# Minibinder design review: antibiotic biosynthesis monooxygenase

The target is an antibiotic biosynthesis monooxygenase from Syntrophobacteraceae.

Target sequence: MIHASLRMKFASNKLAEARKTLCEMVERTRFSQGCLGCNVYQGLLERNVLLFEEWWETQADLERHLRSDPYRHVILVIEMAAECPEIRFSEITHSSGLETLEKTRRSYRELA

Starting binder: DVLRRLEALMLADPDGEEVPVRAEAQILRDEETGQLYLGVRLEADFPRSRRRVIVSNPVPVDEDKSDEENLEAVLELLRERAEAKGVRIVPVN

Co-folded model of the target and the binder:
């Protein structure tokens, strides 16, 4: 499983256009082959920051998406950013969920 | 219609658990060529195995075929995608 994270900062006069374009890209990306999820988030404390997040089954699925013509809209948004974007692709081979939190809190209470 | 037919589907795991799907369908346009695609996304949760399954694949719309024929083309691909994840798409009675 591949996680793609794109964090971008915008000038105030660019933010609305960037947000609209990324929202449209979320919908298109969710129907792509191998897409497990796609979302866009806006910072609460840094309101000029947008985070575009994607989840892919395989590296091949991600690479097909990155080469696609629709992805050009994301590239244009990157070019609108005020600074060099923070982009990261991570391969996820293991993950855990709520059980980690429950186990950790139980152990902490037992020591206290 | 397309969405109604999709929402009648279920996913079945190898242990025999059958769960309803959440279905989404959308017509997508390639802005450069004007080609229309039928995009379909199926999502389901298996409570016993604590597993979420998502299958999605757009197919080009064939204007010489009916809406049902175009839907069946995407369902064929989604069945293959589901089988690769160890689940089956089954109809609801």
């Amino acid at each position: 499983m591949i996680h793609a994270s794109l964090r971008m900062k915008f000038a105030s006069n660019k933010l609305a256009e960037a947000r609209k374009t990324l929202c449209e890209m979320v919908e298109r990306t969710r129907f792509s082959q191998g897409c497990l999820g796609c979302n866009v988030y806006q910072g609460l404390l840094e309101r000029n920051v947008l985070l575009f997040e994607e989840w892919w089954e395989t590296q091949a699925d991600l690479e097909r998406h990155l080469r696609s013509d629709p992805y050009r809209h994301v590239i244009l948004v990157i070019e609108m950013a005020a600074e060099c974007p923070e982009i990261r692709f991570s391969e996820i081979t293991h993950s855990s969920g709520l059980e980690t939190l429950e186990k950790t809190r139980r152990s902490y209470r037992e020591l206290a | 219609d397309v969405l109604r037919r999709l929402e009648a589907l279920m996913l079945a795991d190898p242990d025999g658990e059958e769960v309803p799907v959440r279905a989404e369908a959308q017509i997508l346009r390639d802005e450069e060529t004007g080609q229309l695609y039928l995009g379909v996304r199926l999502e389901a949760d298996f409570p016993r195995s604590r597993r979420r399954v998502i299958v999605s694949n757009p197919v080009p719309v064939d204007e010489d075929k009916s809406d049902e024929e175009n839907l069946e083309a995407v369902l064929e691909l989604l069945r293959e995608r589901a089988e690769a994840k160890g689940v089956r798409i089954v109809p609801v009675n």

All structures and binding outcomes here are computed, not measured.

## Round 1: R41V+R81A

R41V+R81A is predicted to be highly unfavorable for binding, so the starting binder remains the reference, the design each round builds on. There, binder Arg41 hydrogen bonds to the backbone of target Arg30, Cys35 and Leu36, and binder Arg81 to target Gln33. Neither new side chain can donate such bonds, which may explain why no reliable complex emerges.

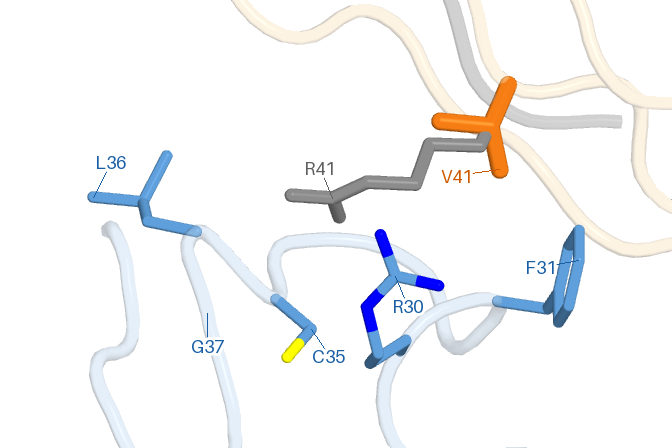
R41V overlaid on the reference pose, with the old side chain gray, the new one orange, and target Arg30, Phe31, Cys35 and Leu36 blue. These views use one predicted model apiece and draw its polar contacts as dashes; some don't hold up in repeat predictions, and the text doesn't count them.

## Round 2: A25S+S56A

The A25S+S56A variant is predicted to bind more avidly and becomes the reference. Binder position 25 only grazes target Phe31, before and after. Binder Ala56 gives up serine's hydrogen bond to the target Ser32 backbone but stays against Phe31, which binder Leu28 now also contacts. A more nonpolar setting for this ring plausibly outweighs the lost bond.

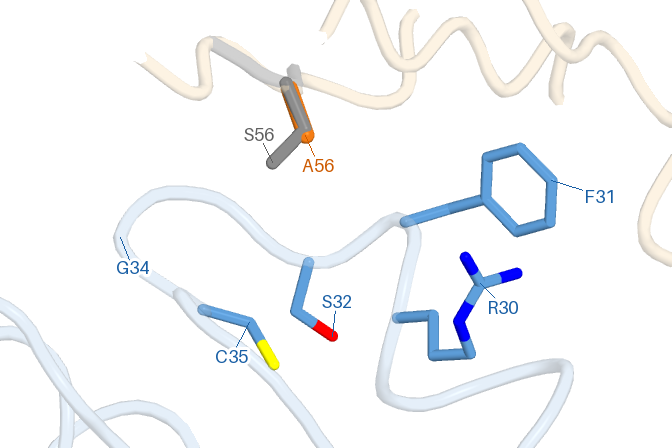
S56A beside target Phe31 and Ser32.

## Round 3: A56P+P58L

As a result of A56P+P58L, predicted affinity decreases, and the pair is dropped. Binder Pro56 touches target Ser32 as well as Phe31, while binder position 58 shifts from Ser32 to Phe31. Binder Arg81 loses its hydrogen bond to target Gln33. Proline at 56 may distort the binder's fifth strand, though neither mutation is tested alone.

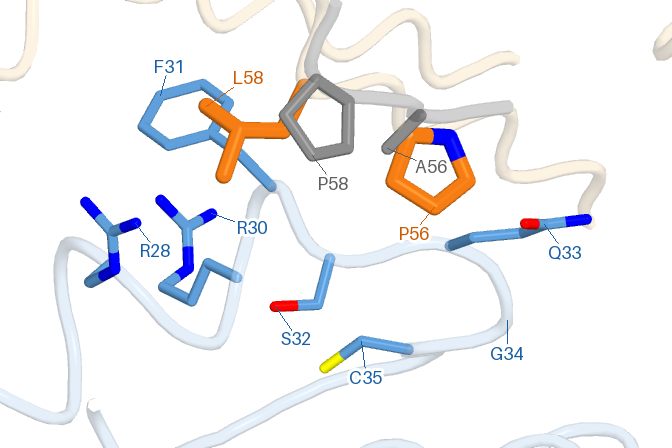
A56P+P58L near target Phe31, Ser32 and Gln33.

## Round 4: Q26S+G39L

Modeling suggests that Q26S+G39L greatly loosens binding, with no dependable pose, so the reference stands. In it, binder Gln26 rests against target Phe31 and binder Gly39 just reaches that residue. Leucine in place of glycine may fill space the ring needs.

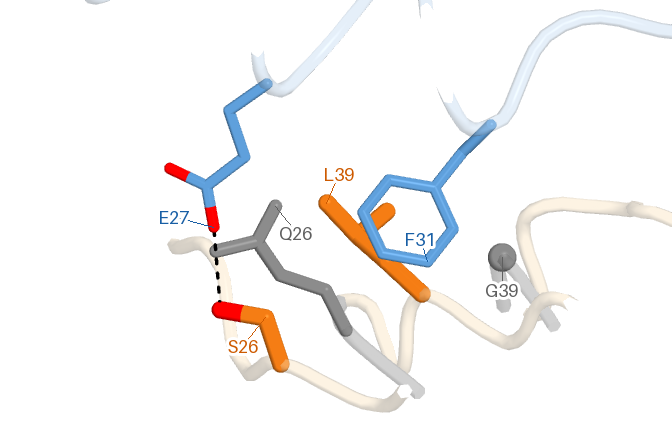
Q26S+G39L with target Glu27 and Phe31.

## Round 5: Q26M+E31L

The Q26M+E31L variant is expected to associate less readily than the reference and is set aside. The binder docks differently: its residue 26 leaves target Phe31 for Gly43, Glu46 and Val49. Its loop residue 31, formerly brushing target His73, now lies against target Arg19, Cys23 and Val40 through Gln42, with a backbone hydrogen bond to Val40. The added nonpolar surface may encourage this alternative placement.

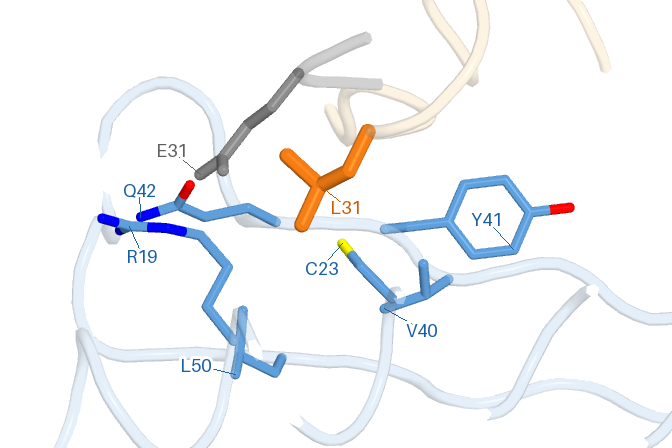
E31L near target Arg19, Cys23, Val40 and Tyr41, with the old binder overlaid on the new pose.

## Round 6: R29Y+K85E

R29Y+K85E is computed to be unfavorable for binding and is not kept. Binder position 29 loses its backbone hydrogen bond to target Arg28, and binder Leu28 comes off target Phe31. On the binder's second helix, Lys85's salt bridge with target Glu57 gives way to neighboring negative charges, a likely part of the cost.

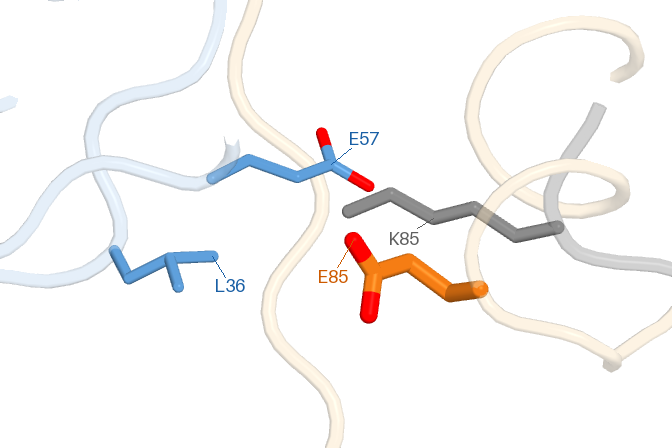
K85E beside target Leu36 and Glu57.

## Round 7: S25W+R41I

The S25W+R41I variant is predicted to bind far less avidly than the reference and is discarded, with no convincing complex. Isoleucine cannot reproduce binder Arg41's hydrogen bonds to the target backbone. Tryptophan also adds considerable bulk where binder Ser25 only skims target Phe31, so either mutation could contribute.

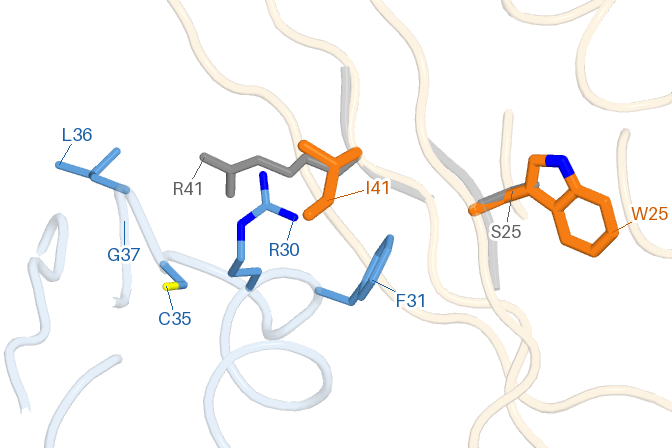
S25W+R41I overlaid on the reference pose, near target Arg30, Phe31, Cys35 and Leu36.

## Round 8: L28F+R41W

With L28F+R41W, computed affinity falls sharply, and the reference is unchanged. Binder Leu28 and Arg41 both contact target Phe31 in the reference, but the variant cannot be placed reliably. Aromatic replacements may crowd the ring, and tryptophan lacks arginine's spread of hydrogen bond donors.

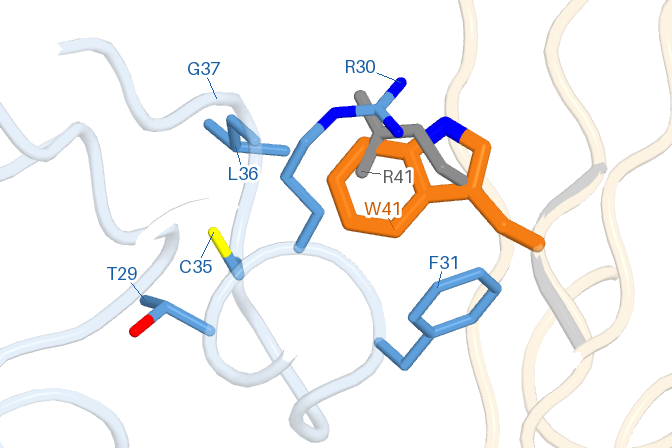
R41W overlaid on the reference pose, beside target Arg30, Phe31, Cys35 and Leu36.

## Round 9: Q26A+R81Q

The modeled complex suggests that Q26A+R81Q tightens binding, and it becomes the reference. Binder Ala26 still meets target Phe31, so a methyl group appears sufficient. Binder Gln81 stays against target Gln33 without arginine's hydrogen bond. Binder Glu24 also no longer sits close to target Glu27, which may ease repulsion. Neither mutation can be credited separately.

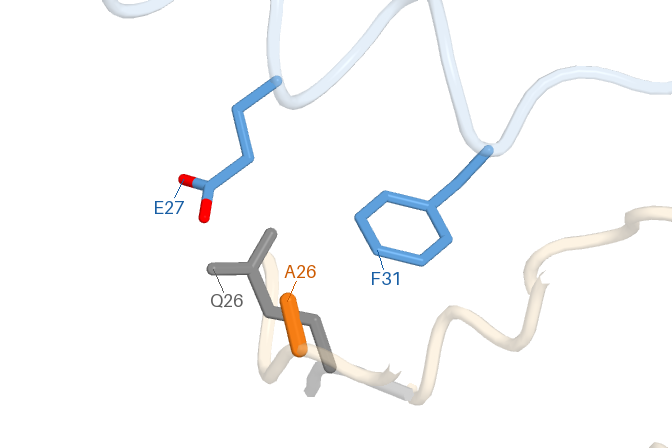
Q26A beside target Glu27 and Phe31.

## Round 10: L28V+R29H

The L28V+R29H variant is predicted to associate less readily than the reference and is dropped. Binder Leu28 spans target Arg28 and Phe31, whereas the shorter valine reaches only Arg28. Binder His29 preserves the backbone hydrogen bond to target Arg28, making the lost ring contact the likelier cause.

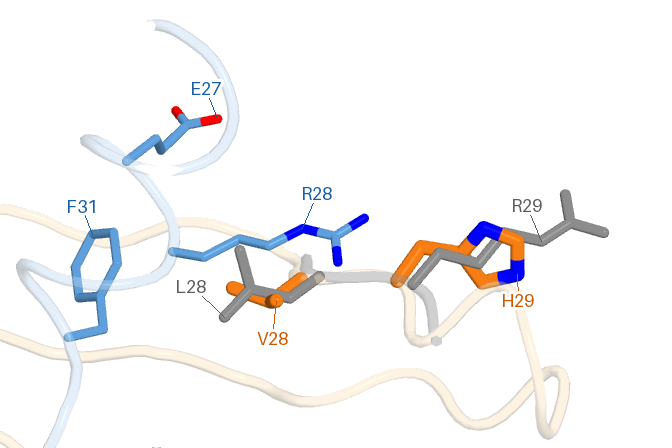
L28V+R29H near target Glu27, Arg28 and Phe31.

## Round 11: N57A+K85F

N57A+K85F is predicted to be strongly unfavorable, yields no trustworthy pose and is rejected. Phenylalanine cannot keep binder Lys85's salt bridge with target Glu57. Binder Asn57 bonds to target Phe31 backbone to backbone, which alanine could also do, so the contacts only partly explain a loss this large.

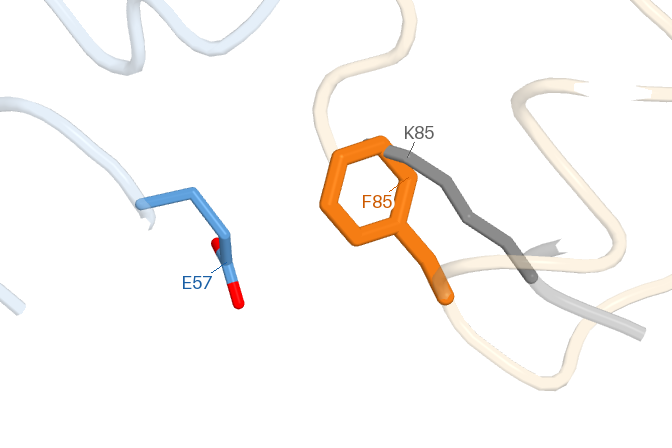
K85F beside target Glu57.

## Round 12: G39Y+R41D

The G39Y+R41D variant is expected to bind far less avidly than the reference and is not kept. No credible complex forms in the model. Aspartate at binder position 41 probably suits the target's backbone carbonyls poorly, being short and negative, while tyrosine at 39 may obstruct target Phe31.

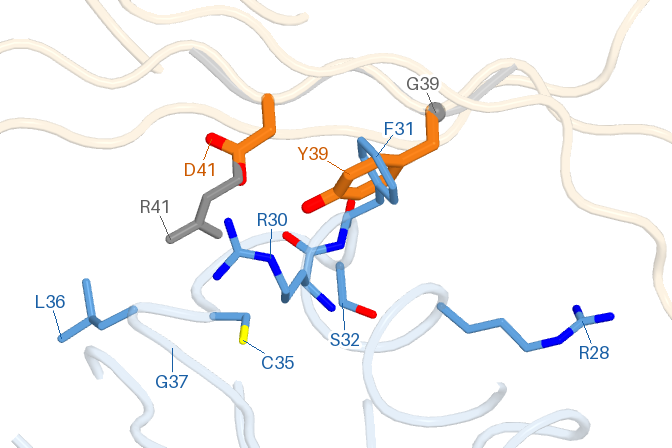
G39Y+R41D overlaid on the reference pose, near target Arg30, Phe31, Cys35 and Leu36.

## Round 13: E24R+P58Q

As a result of E24R+P58Q, predicted affinity increases, giving a new reference. Binder Pro58 has only glancing contacts, whereas Gln58 hydrogen bonds to the backbone of target Arg28 and Phe31 and to the Arg28 side chain. Binder Leu28 gains contact with target Glu27, and binder Tyr37 with target Arg28.

These gains seem to outweigh the losses. Binder position 24 still touches target Phe31 but forfeits its salt bridge with target Arg30, and binder Arg29 loses its backbone bond to target Arg28. Repulsion may also ease between binder Asp30 and target Asp69, and between binder Arg41 and target Arg30.

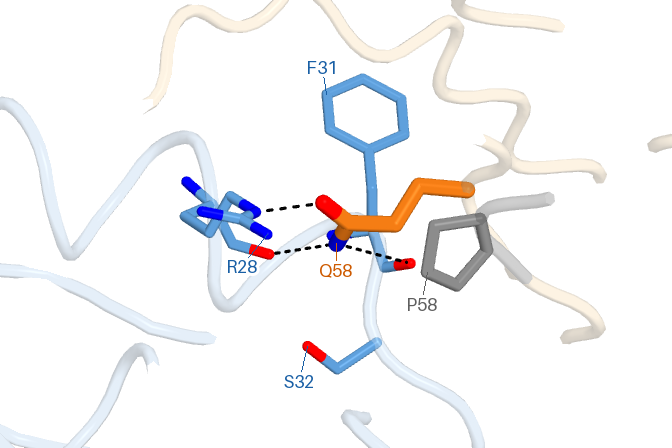
P58Q with target Arg28, Phe31 and Ser32.

## Round 14: E31D+R41E

The modeled complex suggests that E31D+R41E loosens binding greatly, so the reference stays. Binder Glu41 still touches target Phe31 but makes none of arginine's bonds to the target backbone, probably the main cost. The binder also loses its Leu28 contact with target Glu27, and both its Tyr37 contact and Gln58 side-chain bond with target Arg28. Binder Arg24 ends up near the like-charged target Arg30. A new hydrogen bond from binder Asp31 to target His73 does not compensate.

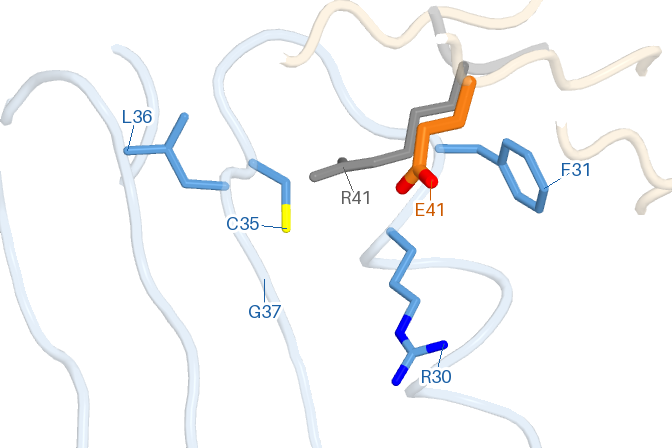
R41E beside target Arg30, Phe31, Cys35 and Leu36.

## Round 15: E31K+Q81H

The E31K+Q81H variant is predicted to associate about as readily as the reference, which is retained. Binder Lys31 turns a like-charge pairing with target Glu24 into a salt bridge and touches target His73. Binder His81 stays on target Gln33 and adds a hydrogen bond to target Glu57. These contacts do not explain the lack of improvement.

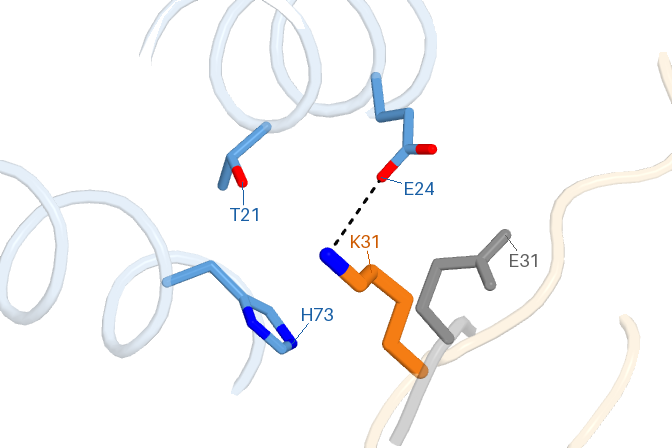
E31K near target Thr21, Glu24 and His73.

## Round 16: A56H+Q58V

A56H+Q58V is computed to be highly unfavorable for binding and is discarded, with no reliable pose. Valine lacks the amide that lets binder Gln58 bond to target Arg28 and Phe31. Histidine may also be too large where binder Ala56 meets the target ring.

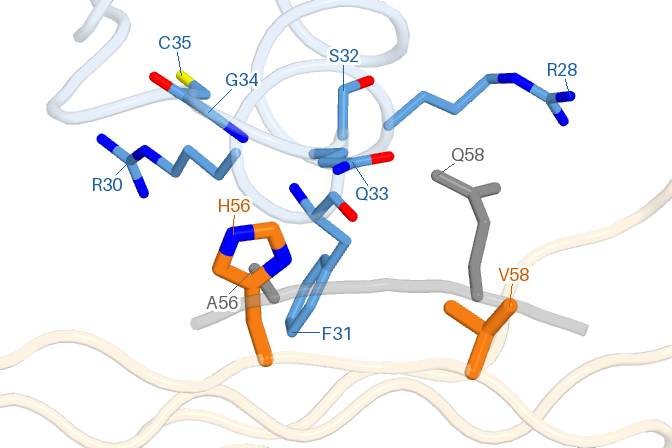
A56H+Q58V near target Arg28, Phe31 and Ser32.

## Final design: E24R+A25S+Q26A+S56A+P58Q+R81Q

The best design is the round 13 variant, which also carries the mutations from rounds 2 and 9. It is predicted to bind far better than the starting binder, through a confidently modeled interface.

Final binder: DVLRRLEALMLADPDGEEVPVRARSAILRDEETGQLYLGVRLEADFPRSRRRVIVANQVPVDEDKSDEENLEAVLELLREQAEAKGVRIVPVN

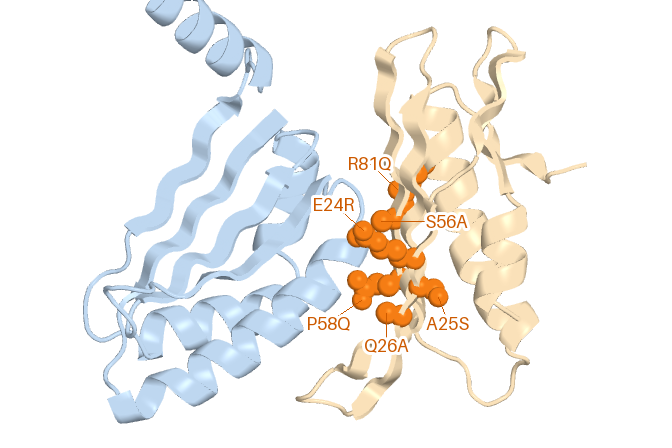
The whole final complex, with the target pale blue, the binder pale orange and side chains that differ from the start as orange spheres.

## What the target wants from a binder

The predictions favor binder strands that surround target Phe31 and hydrogen bond to the nearby backbone. Binder Arg41 does both and appears central: every variant replacing it fares far worse, although each also carries a second mutation.

Around the ring, the favored binder has alanines at 26 and 56, glycine at 39, and a leucine at 28 long enough to reach it. Binder Arg24 adds packing and Asn57 a backbone bond. Polar partners suit the periphery: binder Gln58 for target Arg28, and binder Lys85 for target Glu57. At binder position 81, glutamine resting against target Gln33 appears sufficient without a hydrogen bond.

Within the limits of paired mutations, the predictions argue against replacing binder Arg41, adding bulk at 39 or 56, placing proline at 56, shortening Leu28, or removing the positive charge at 85. Nonpolar residues at 58 or loop position 31 also accompany weaker predicted binding, while extra polar contacts from 31 and 81 together bring no clear predicted gain.